Substitutions in a nanobody designed against a GRF-like zinc ribbon protein

The starting design was a 125-residue nanobody that sat against its target, a GRF-like zinc ribbon domain-containing protein, mainly through CDR3, with support from CDR2. All structures and binding outcomes here were computed, and none was measured.

Target sequence: MTTSSTPAYPSRCRRCDSRVTLMFTRSNNRIGNAGRPYYKCLTCTKFLCFADSRGLDPSNPLCSCGIPSRRQISGPARCVPRGLHYVCSQGGCSFYSPMHGDYGQISLDEEIASLFIQLSFI

Starting nanobody: QVQLVESGGGSVQAGGSLRLSCAASGYTLSTLVVGWFRQAPGKEREGVAALDGRDGSTYYADSVKGRFTVSLDNAKNTVYLQMNSLKPEDTALYYCAATDTRGPDLDDADFYTYWGQGTQVTVSA

The predicted pose of the binder on its target:
């Protein structure tokens, strides 16, 4: 059984019940997010979630919506650069959970981060 | 519904300072990411500075590092952008924006949900 999750994409915005729109991030976004597909509600102007399967895994912690979260890596400007964390996979709640190791939030070096992106782990 | 109101824009000579304010209602800014964006005529909107109220992370565009400082006053539910050593190229319409979404990049407008109307900053040579 594949545990690489097939994304459960929202068809409608939870706030206004409008159909969501597929959009793509800017080509100059950093750390593997250039041109990445995502769903947005244009009525509410709300980013909901990425439209790909990157970082999805049934074993991820459940978000407040009760579904498996998405694993992500923070950008270089965050307090913990390239820090691993989990967010709501559908944009339905504000769930955020840093992944901690023995010495604080786990941070990937750039080479490992690139590999994880290629493997869709983030 | 989150409402954001910017203030503090105006005209100043190069080398001067301005402080922009972004007052929020409807949400507590300490639970949000708040960003400052700007758009000059004929240019794309660009991220200037941002602050994640939950973990204290900040972002500054290279063009403003060392000159601009973003800060949050929890008691007033207000984010400030202190702009020092202003240059004519800082002239733009400045927007405050906020989101509860934890996108990977703080400088990407695609991840921001709530937007103010903007306040004009004009820096003369």
């Amino acid at each position: 059984m594949t545990t690489s999750s097939t994304p459960a994409y929202p068809s409608r915005c939870r706030r206004c019940d409008s159909r969501v729109t597929l959009m793509f991030t800017r080509s100059n976004n950093r750390i593997g997010n250039a041109g990445r597909p995502y769903y947005k509600c244009l009525t509410c102007t709300k980013f909901l979630c990425f439209a790909d399967s990157r970082g999805l895994d049934p074993s991820n912690p459940l978000c407040s919506c009760g579904i498996p979260s998405r694993r992500q890596i923070s950008g270089p400007a965050r307090c913990v650069p390239r820090g691993l964390h989990y967010v709501c996979s559908q944009g339905g709640c504000s769930f955020y959970s840093p992944m901690h190791g023995d010495y604080g939030q786990i941070s990937l070096d750039e080479e490992i981060a690139s590999l994880f992106i290629q493997l869709s782990f983030i | 519904q989150v409402q954001l109101v910017e203030s503090g824009g105006g005209s100043v000579q190069a080398g001067g300072s301005l402080r922009l304010s972004c007052a929020a209602s409807g949400y507590t800014l300490s639970t949000l990411v708040v960003g400052w964006f700007r758009q000059a005529p004929g240019k794309e909107r660009e991220g200037v500075a941002a602050l994640d109220g939950r973990d204290g992370s900040t972002y500054y565009a290279d063009s403003v590092k060392g000159r601009f400082t973003v800060s949050l006053d929890n008691a007033k539910n207000t984010v400030y952008l202190q702009m020092n050593s202003l240059k004519p190229e800082d002239t733009a319409l400045y927007y405050c924006a906020a989101t509860d979404t934890r996108g990977p990049d703080l400088d990407d407008a695609d991840f921001y949900t709530y937007w103010g109307q903007g306040t004009q900053v004009t820096v003369s040579a």

Numbering is sequential along each chain and follows no antibody scheme. CDR3 lay across the target's strands, with its Thr101 against target Phe47 and its Phe111 against target Thr25, Phe47 and Phe50. Around this aromatic patch, acidic binder residues met basic target residues: Asp100 paired with Lys46, Asp107 with Arg26 and Arg30, and Asp108 with Arg26. In CDR2, Asp52, Ser57 and Tyr59 held the target loop running from Ala77 through Arg78 to Cys79. In each round a script made substitutions in the best nanobody so far, called the reference.

In round 1, Tyr112→Thr was predicted to bind far more loosely than the starting design. The tyrosine had only grazed target Lys40 and Thr45, yet the variant could not be placed reliably on the target. Such light contacts do not explain the loss, though the ring may have supported the shape of CDR3.

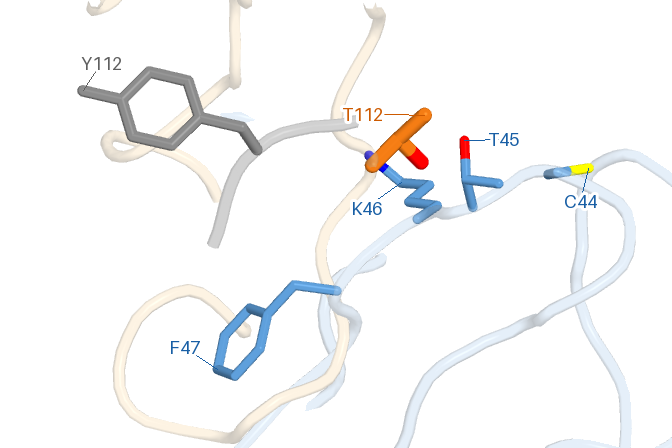
Tyr112→Thr, laid onto the reference pose near target Thr45, Lys46 and Phe47, with the old side chain gray, the new one orange and target residues blue. These views use one predicted model apiece and draw its polar contacts as dashes; only those that persist from model to model count as bonds in the text.

Round 2 tried Thr101→Leu, which was computed to be strongly affinity-enhancing and became the reference. Both side chains rested on target Phe47, but leucine is larger and wholly nonpolar, so it probably covered the ring better. Binder Gly103 also gained a backbone hydrogen bond with target Gly75, and binder Asp55 reached target Cys79. Binder Arg102 lost its bond to target Gln72 and was no longer near the like charge of target Arg78, although binder Arg54 now was.

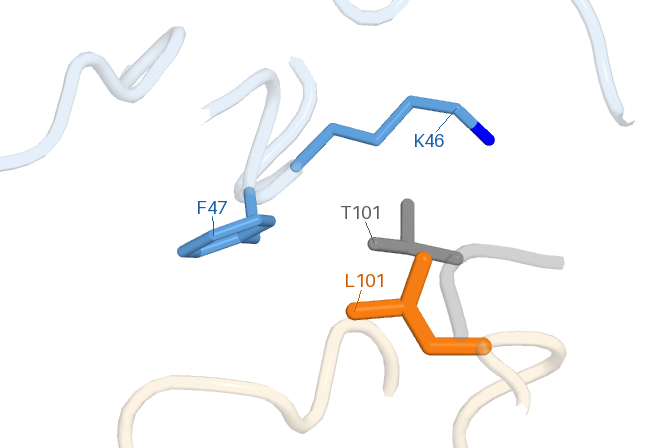
Thr101→Leu beside target Lys46 and Phe47.

Against this reference, Asp110→Leu in round 3 was predicted to bind worse. The aspartate had hydrogen-bonded to target Tyr38 and the backbone of target Arg26. Leucine lay against the target's Tyr38 and Phe47 instead, and the added nonpolar contact apparently did not repay the lost bonds.

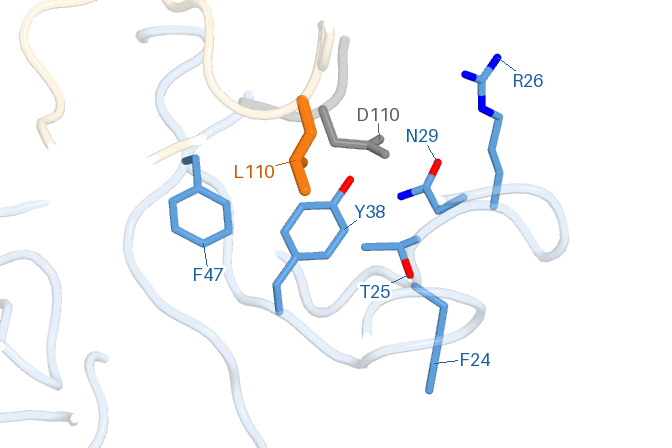
Asp110→Leu among target Thr25, Arg26, Tyr38 and Phe47.

With Asp55→Phe/Ser57→Arg/Asp110→Tyr in round 4, binding was expected to fall sharply, and no dependable pose emerged. Asp55 had formed a salt bridge with target Arg78, Ser57 had nestled against that arginine, and Asp110 had bonded to target Tyr38. Removing an acid and adding a positive charge beside an arginine is plausibly unfavorable, but the effects could not be separated.

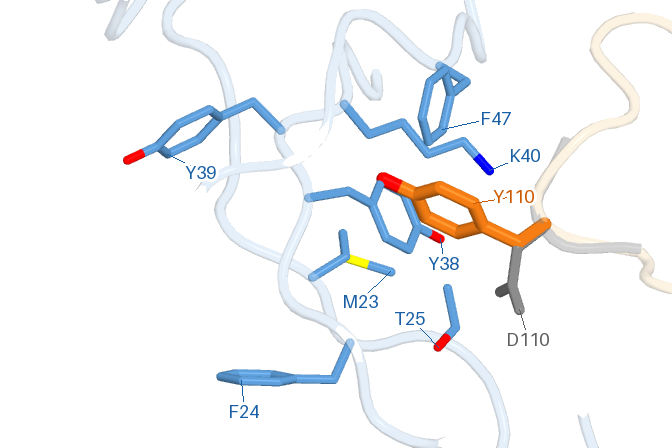
Asp110→Tyr, laid onto the reference pose near target Thr25, Tyr38, Lys40 and Phe47.

For Ser57→Tyr/Arg102→Met/Thr113→Tyr in round 5, the computed verdict was severely detrimental, and the nanobody sat differently. Binder residue 57 left target Arg78 and Cys79 for Arg30, while residue 102 left target Tyr96 for Gln72, Ser74 and His85. Residue 113 exchanged its backbone bond to target Thr45 for a bond to the Phe47 backbone. The original pose may have lacked room for the tyrosines.

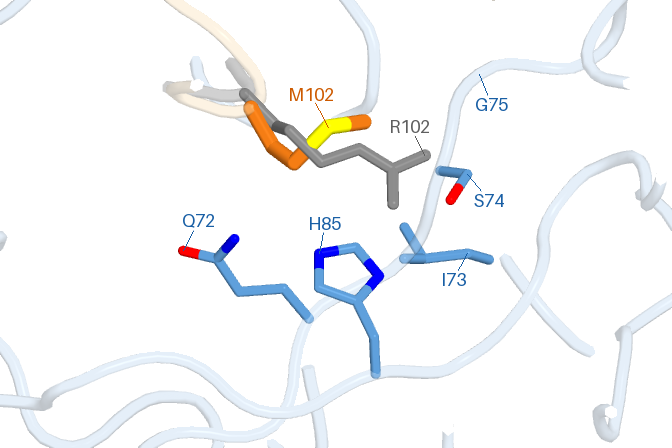
Arg102→Met near target Gln72, Ser74 and His85, with the old binder laid onto the new pose.

The Leu106→Ile substitution of round 6 hurt predicted binding. Either isomer leaned on target Arg78. Elsewhere, binder Asp55 lost touch with target Cys79 and binder Asp105 met target Gly75, small shifts that offer no clear explanation.

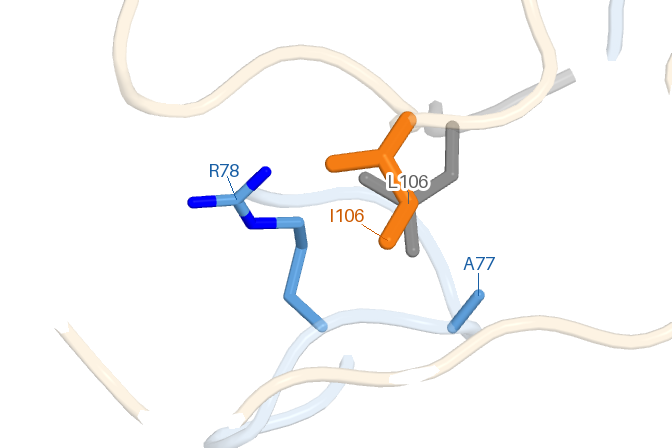
Leu106→Ile beside target Ala77 and Arg78.

In round 7, Asp52→Gly/Leu106→Ile/Asp108→Gly was modeled as binding more loosely than the reference. The glycines gave up the salt bridges from Asp52 to target Arg78 and from Asp108 to target Arg26, while residue 106 moved from target Arg78 to Ala77. Lost charge pairing is a likely cause, although the isoleucine had also been unfavorable alone.

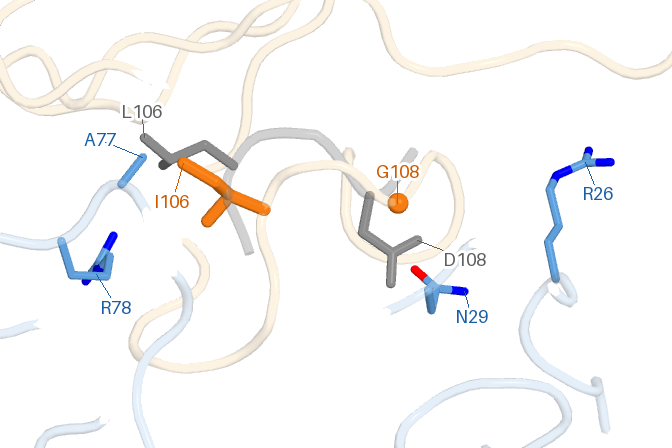
Asp108→Gly and Leu106→Ile with target Arg26, Asn29, Ala77 and Arg78.

Round 8 combined Leu32→Asn/Val33→Thr/Asp110→Leu, which was predicted to be affinity-enhancing, and all three were carried forward. In CDR1, residue 32 had no lasting target contact before or after, but Thr33 hydrogen-bonded to target Arg78, which valine had only brushed. Leu110 again traded hydrogen bonds for contact with the target's Tyr38 and Phe47 rings. Since that substitution alone had lost against the same reference, the CDR1 pair evidently made the difference, perhaps through the new hydroxyl on a side chain of about valine's size.

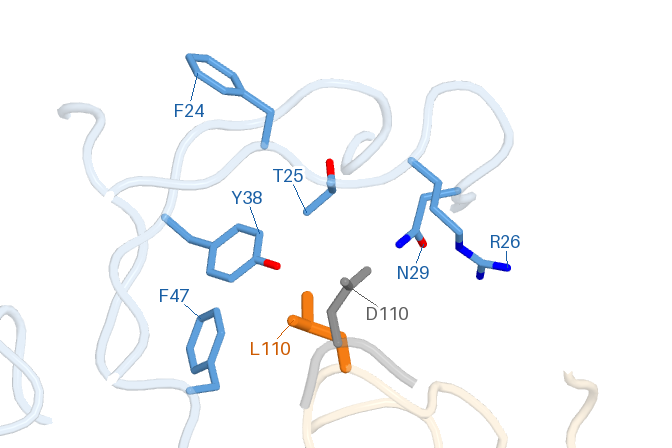
Asp110→Leu with target Thr25, Arg26, Asn29, Tyr38 and Phe47.

Compared with the updated reference, Asp100→Phe/Leu106→Ile/Asp108→Ser in round 9 was computed to bind far worse. Phe100 lay against target Lys46 and Ser94 but could not replace the aspartate's salt bridge to that lysine. Residue 106 stayed on target Arg78, and residue 108 lost only what was, in this reference, a glancing contact with target Asn29. That makes the broken salt bridge the leading suspect, though it was not tested alone.

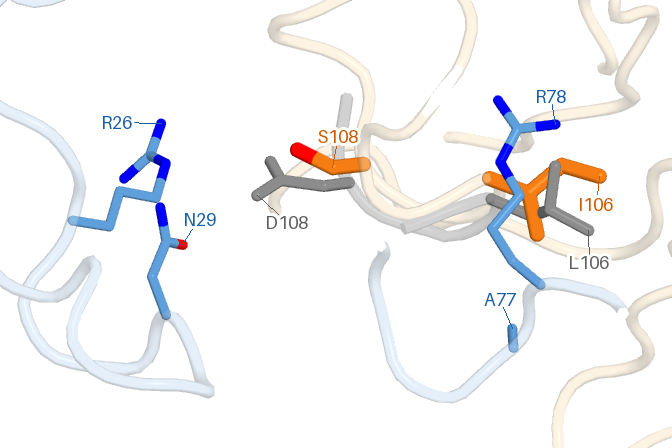
Leu106→Ile and Asp108→Ser with target Arg26, Asn29, Ala77 and Arg78.

With Thr33→His in round 10, binding was expected to drop steeply. Histidine scarcely engaged target Arg78, so the threonine's hydrogen bond was gone. Binder Glu44 also lost a salt bridge to target Arg26, and binder Gly103 its backbone bond to target Gly75. The ring was probably a poor fit where a small hydroxyl-bearing side chain had served.

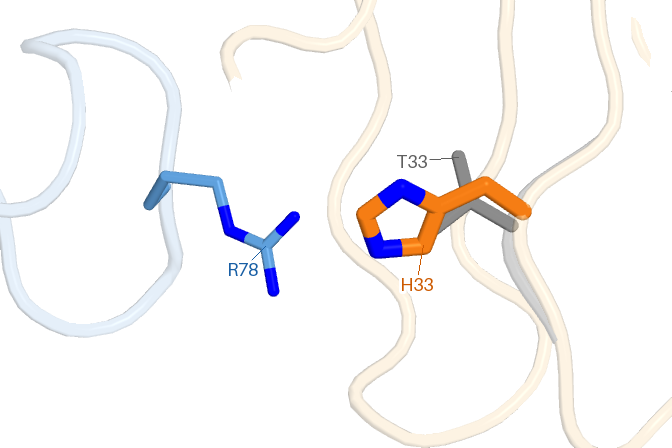
Thr33→His beside target Arg78.

Round 11 brought Pro104→Gly/Leu106→Ile/Phe111→Tyr; the predicted verdict was beneficial, and the variant became the reference. Gly104 kept the proline's backbone bond to target Arg78, Ile106 touched target Ala77 as well as Arg78, and Tyr111 stayed on target Phe47 while leaving Phe50. The binder backbone gained hydrogen bonds from Arg102 to target Arg78 and from Gly103 to target Gln72, while the bonds from Thr33 to target Arg78 and Gly103 to target Gly75 disappeared. Glycine's flexibility may have let CDR3 resettle, but no single substitution can take the credit.

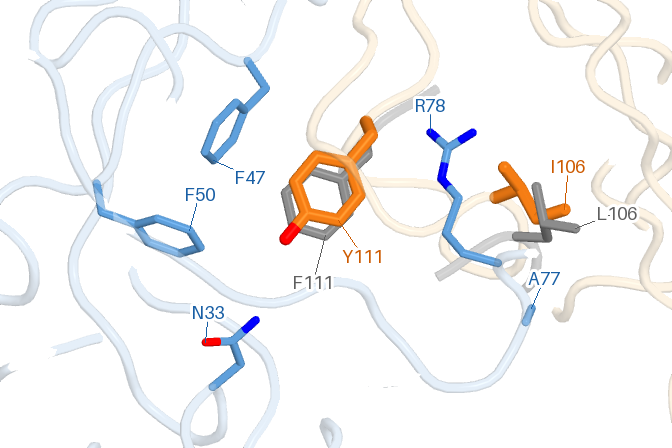
Phe111→Tyr and Leu106→Ile with target Phe47, Phe50, Ala77 and Arg78.

The Ile106→Tyr substitution in round 12 was predicted to hurt binding. Tyrosine kept the contacts with target Ala77 and Arg78, but that arginine lost its salt bridges to binder Asp52 and Asp55 and its contact with binder Ser57. The larger ring seems to have disturbed the hold of CDR2.

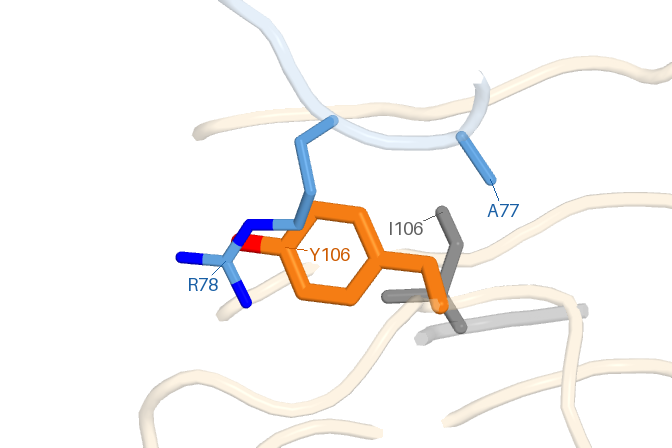
Ile106→Tyr beside target Ala77 and Arg78.

In round 13, Asp55→Trp/Arg102→Trp/Tyr111→Leu was computed to bind much more loosely, and its placement was uncertain. In the reference, Asp55 had paired with target Arg78, Arg102 had lain along target Tyr96, and Tyr111 had met target Phe47. Lost charge, added bulk or the missing tyrosine ring could each have contributed.

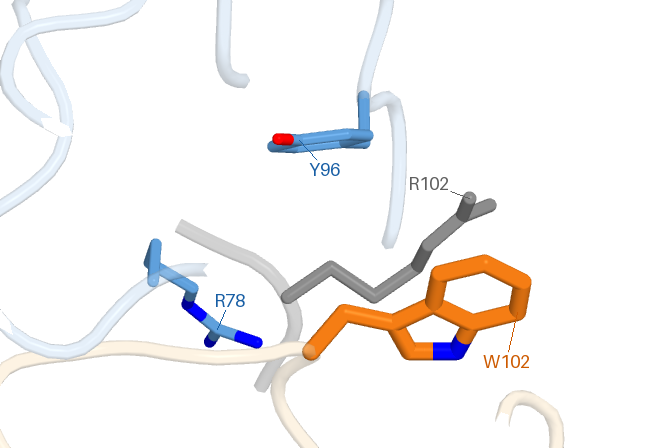
Arg102→Trp, laid onto the reference pose near target Arg78 and Tyr96.

Round 14 tried Thr58→Val/Leu110→Val/Tyr111→Trp, which was modeled as affinity-reducing. Residue 58 only skimmed target Ala77 either way. The shorter Val110 kept target Tyr38 but no longer reached Phe47, while Trp111 covered both Phe47 and Phe50. Hydrogen bonds from binder Arg102 to target Arg78 and binder Asp105 to target Gly75 were lost, suggesting that the repacking unsettled the rest of CDR3.

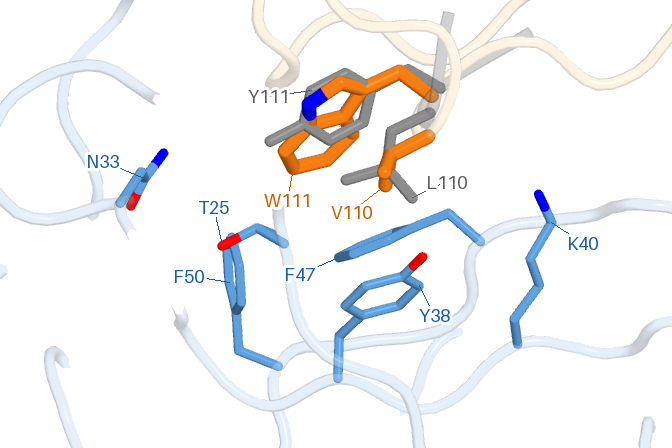
Leu110→Val and Tyr111→Trp among target Thr25, Tyr38, Phe47 and Phe50.

Relative to the reference, Asp55→Trp/Gly103→Tyr/Asp108→Gln in round 15 was predicted to bind worse. Where glycine had offered a backbone bond to target Gln72, Tyr103 spread over target Phe47, Gln72, His85, Val87 and Tyr96. However, Trp55 and Gln108 gave up salt bridges to target Arg78 and Arg26 respectively, and binder Asp52 lost its bridge too. The broader packing apparently could not make up for the lost charge pairs.

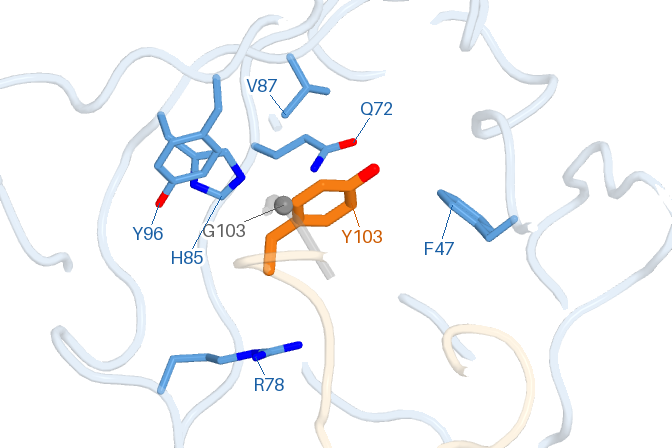
Gly103→Tyr among target Phe47, Gln72, Arg78, His85, Val87 and Tyr96.

With Asp55→Leu/Arg102→Lys/Gly104→Gln in round 16, binding was expected to decrease greatly. Leu55 kept neither the aspartate's bridge to target Arg78 nor its contact with Cys79. Lys102 still met target Tyr96 and Gln104 bonded to target Gln72, but both positions lost their backbone bonds to target Arg78, and binder Ser57 let go as well. A general loosening around that arginine is the likeliest reading.

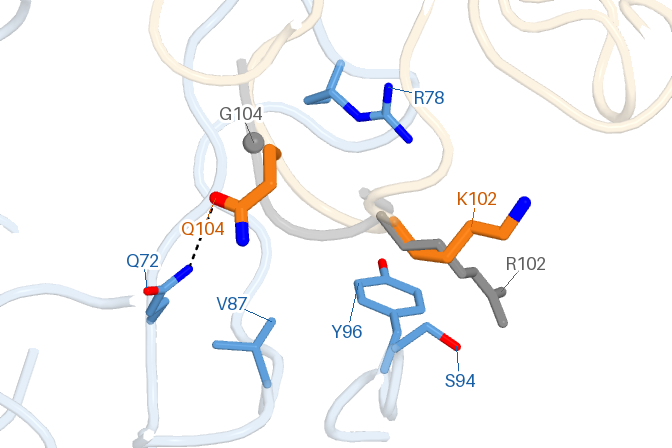
Arg102→Lys and Gly104→Gln with target Gln72, Arg78 and Tyr96.

The best design overall was the one from round 11, carrying Leu32→Asn/Val33→Thr/Thr101→Leu/Pro104→Gly/Leu106→Ile/Asp110→Leu/Phe111→Tyr. It was predicted to bind far better than the start, and its interface was modeled with confidence.

Final nanobody: QVQLVESGGGSVQAGGSLRLSCAASGYTLSTNTVGWFRQAPGKEREGVAALDGRDGSTYYADSVKGRFTVSLDNAKNTVYLQMNSLKPEDTALYYCAATDLRGGDIDDALYYTYWGQGTQVTVSA

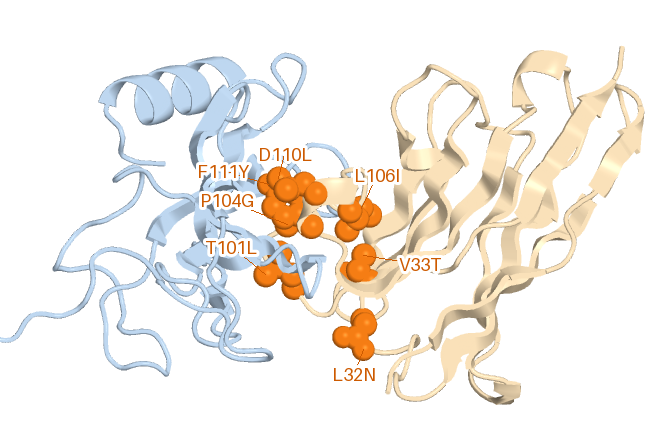
The whole final complex, with the target pale blue, the binder pale orange and side chains that differ from the start as orange spheres.

Taken together, the predictions favor a binder that covers target Phe47 with nonpolar surface and surrounds target Arg78 with acids and hydrogen-bond partners. At Phe47, binder Leu101 was the only substitution shown to help by itself; Leu110 and Tyr111 joined it there but succeeded only in combinations. At Arg78, the favored binder has aspartates at 52 and 55, a small serine at 57, an aliphatic side chain at 106, and backbone bonds from 102 and 104. Threonine is preferred to histidine at binder position 33.

The predictions also favor keeping binder Tyr112, despite its slight contact, and, on the weaker evidence of combined substitutions, the acids at 100 and 108 that faced target Lys46 and Arg26. They argue against crowding target Arg78 with rings and against exchanging the binder's salt bridges for bulk, even when the new side chains touch more of the target.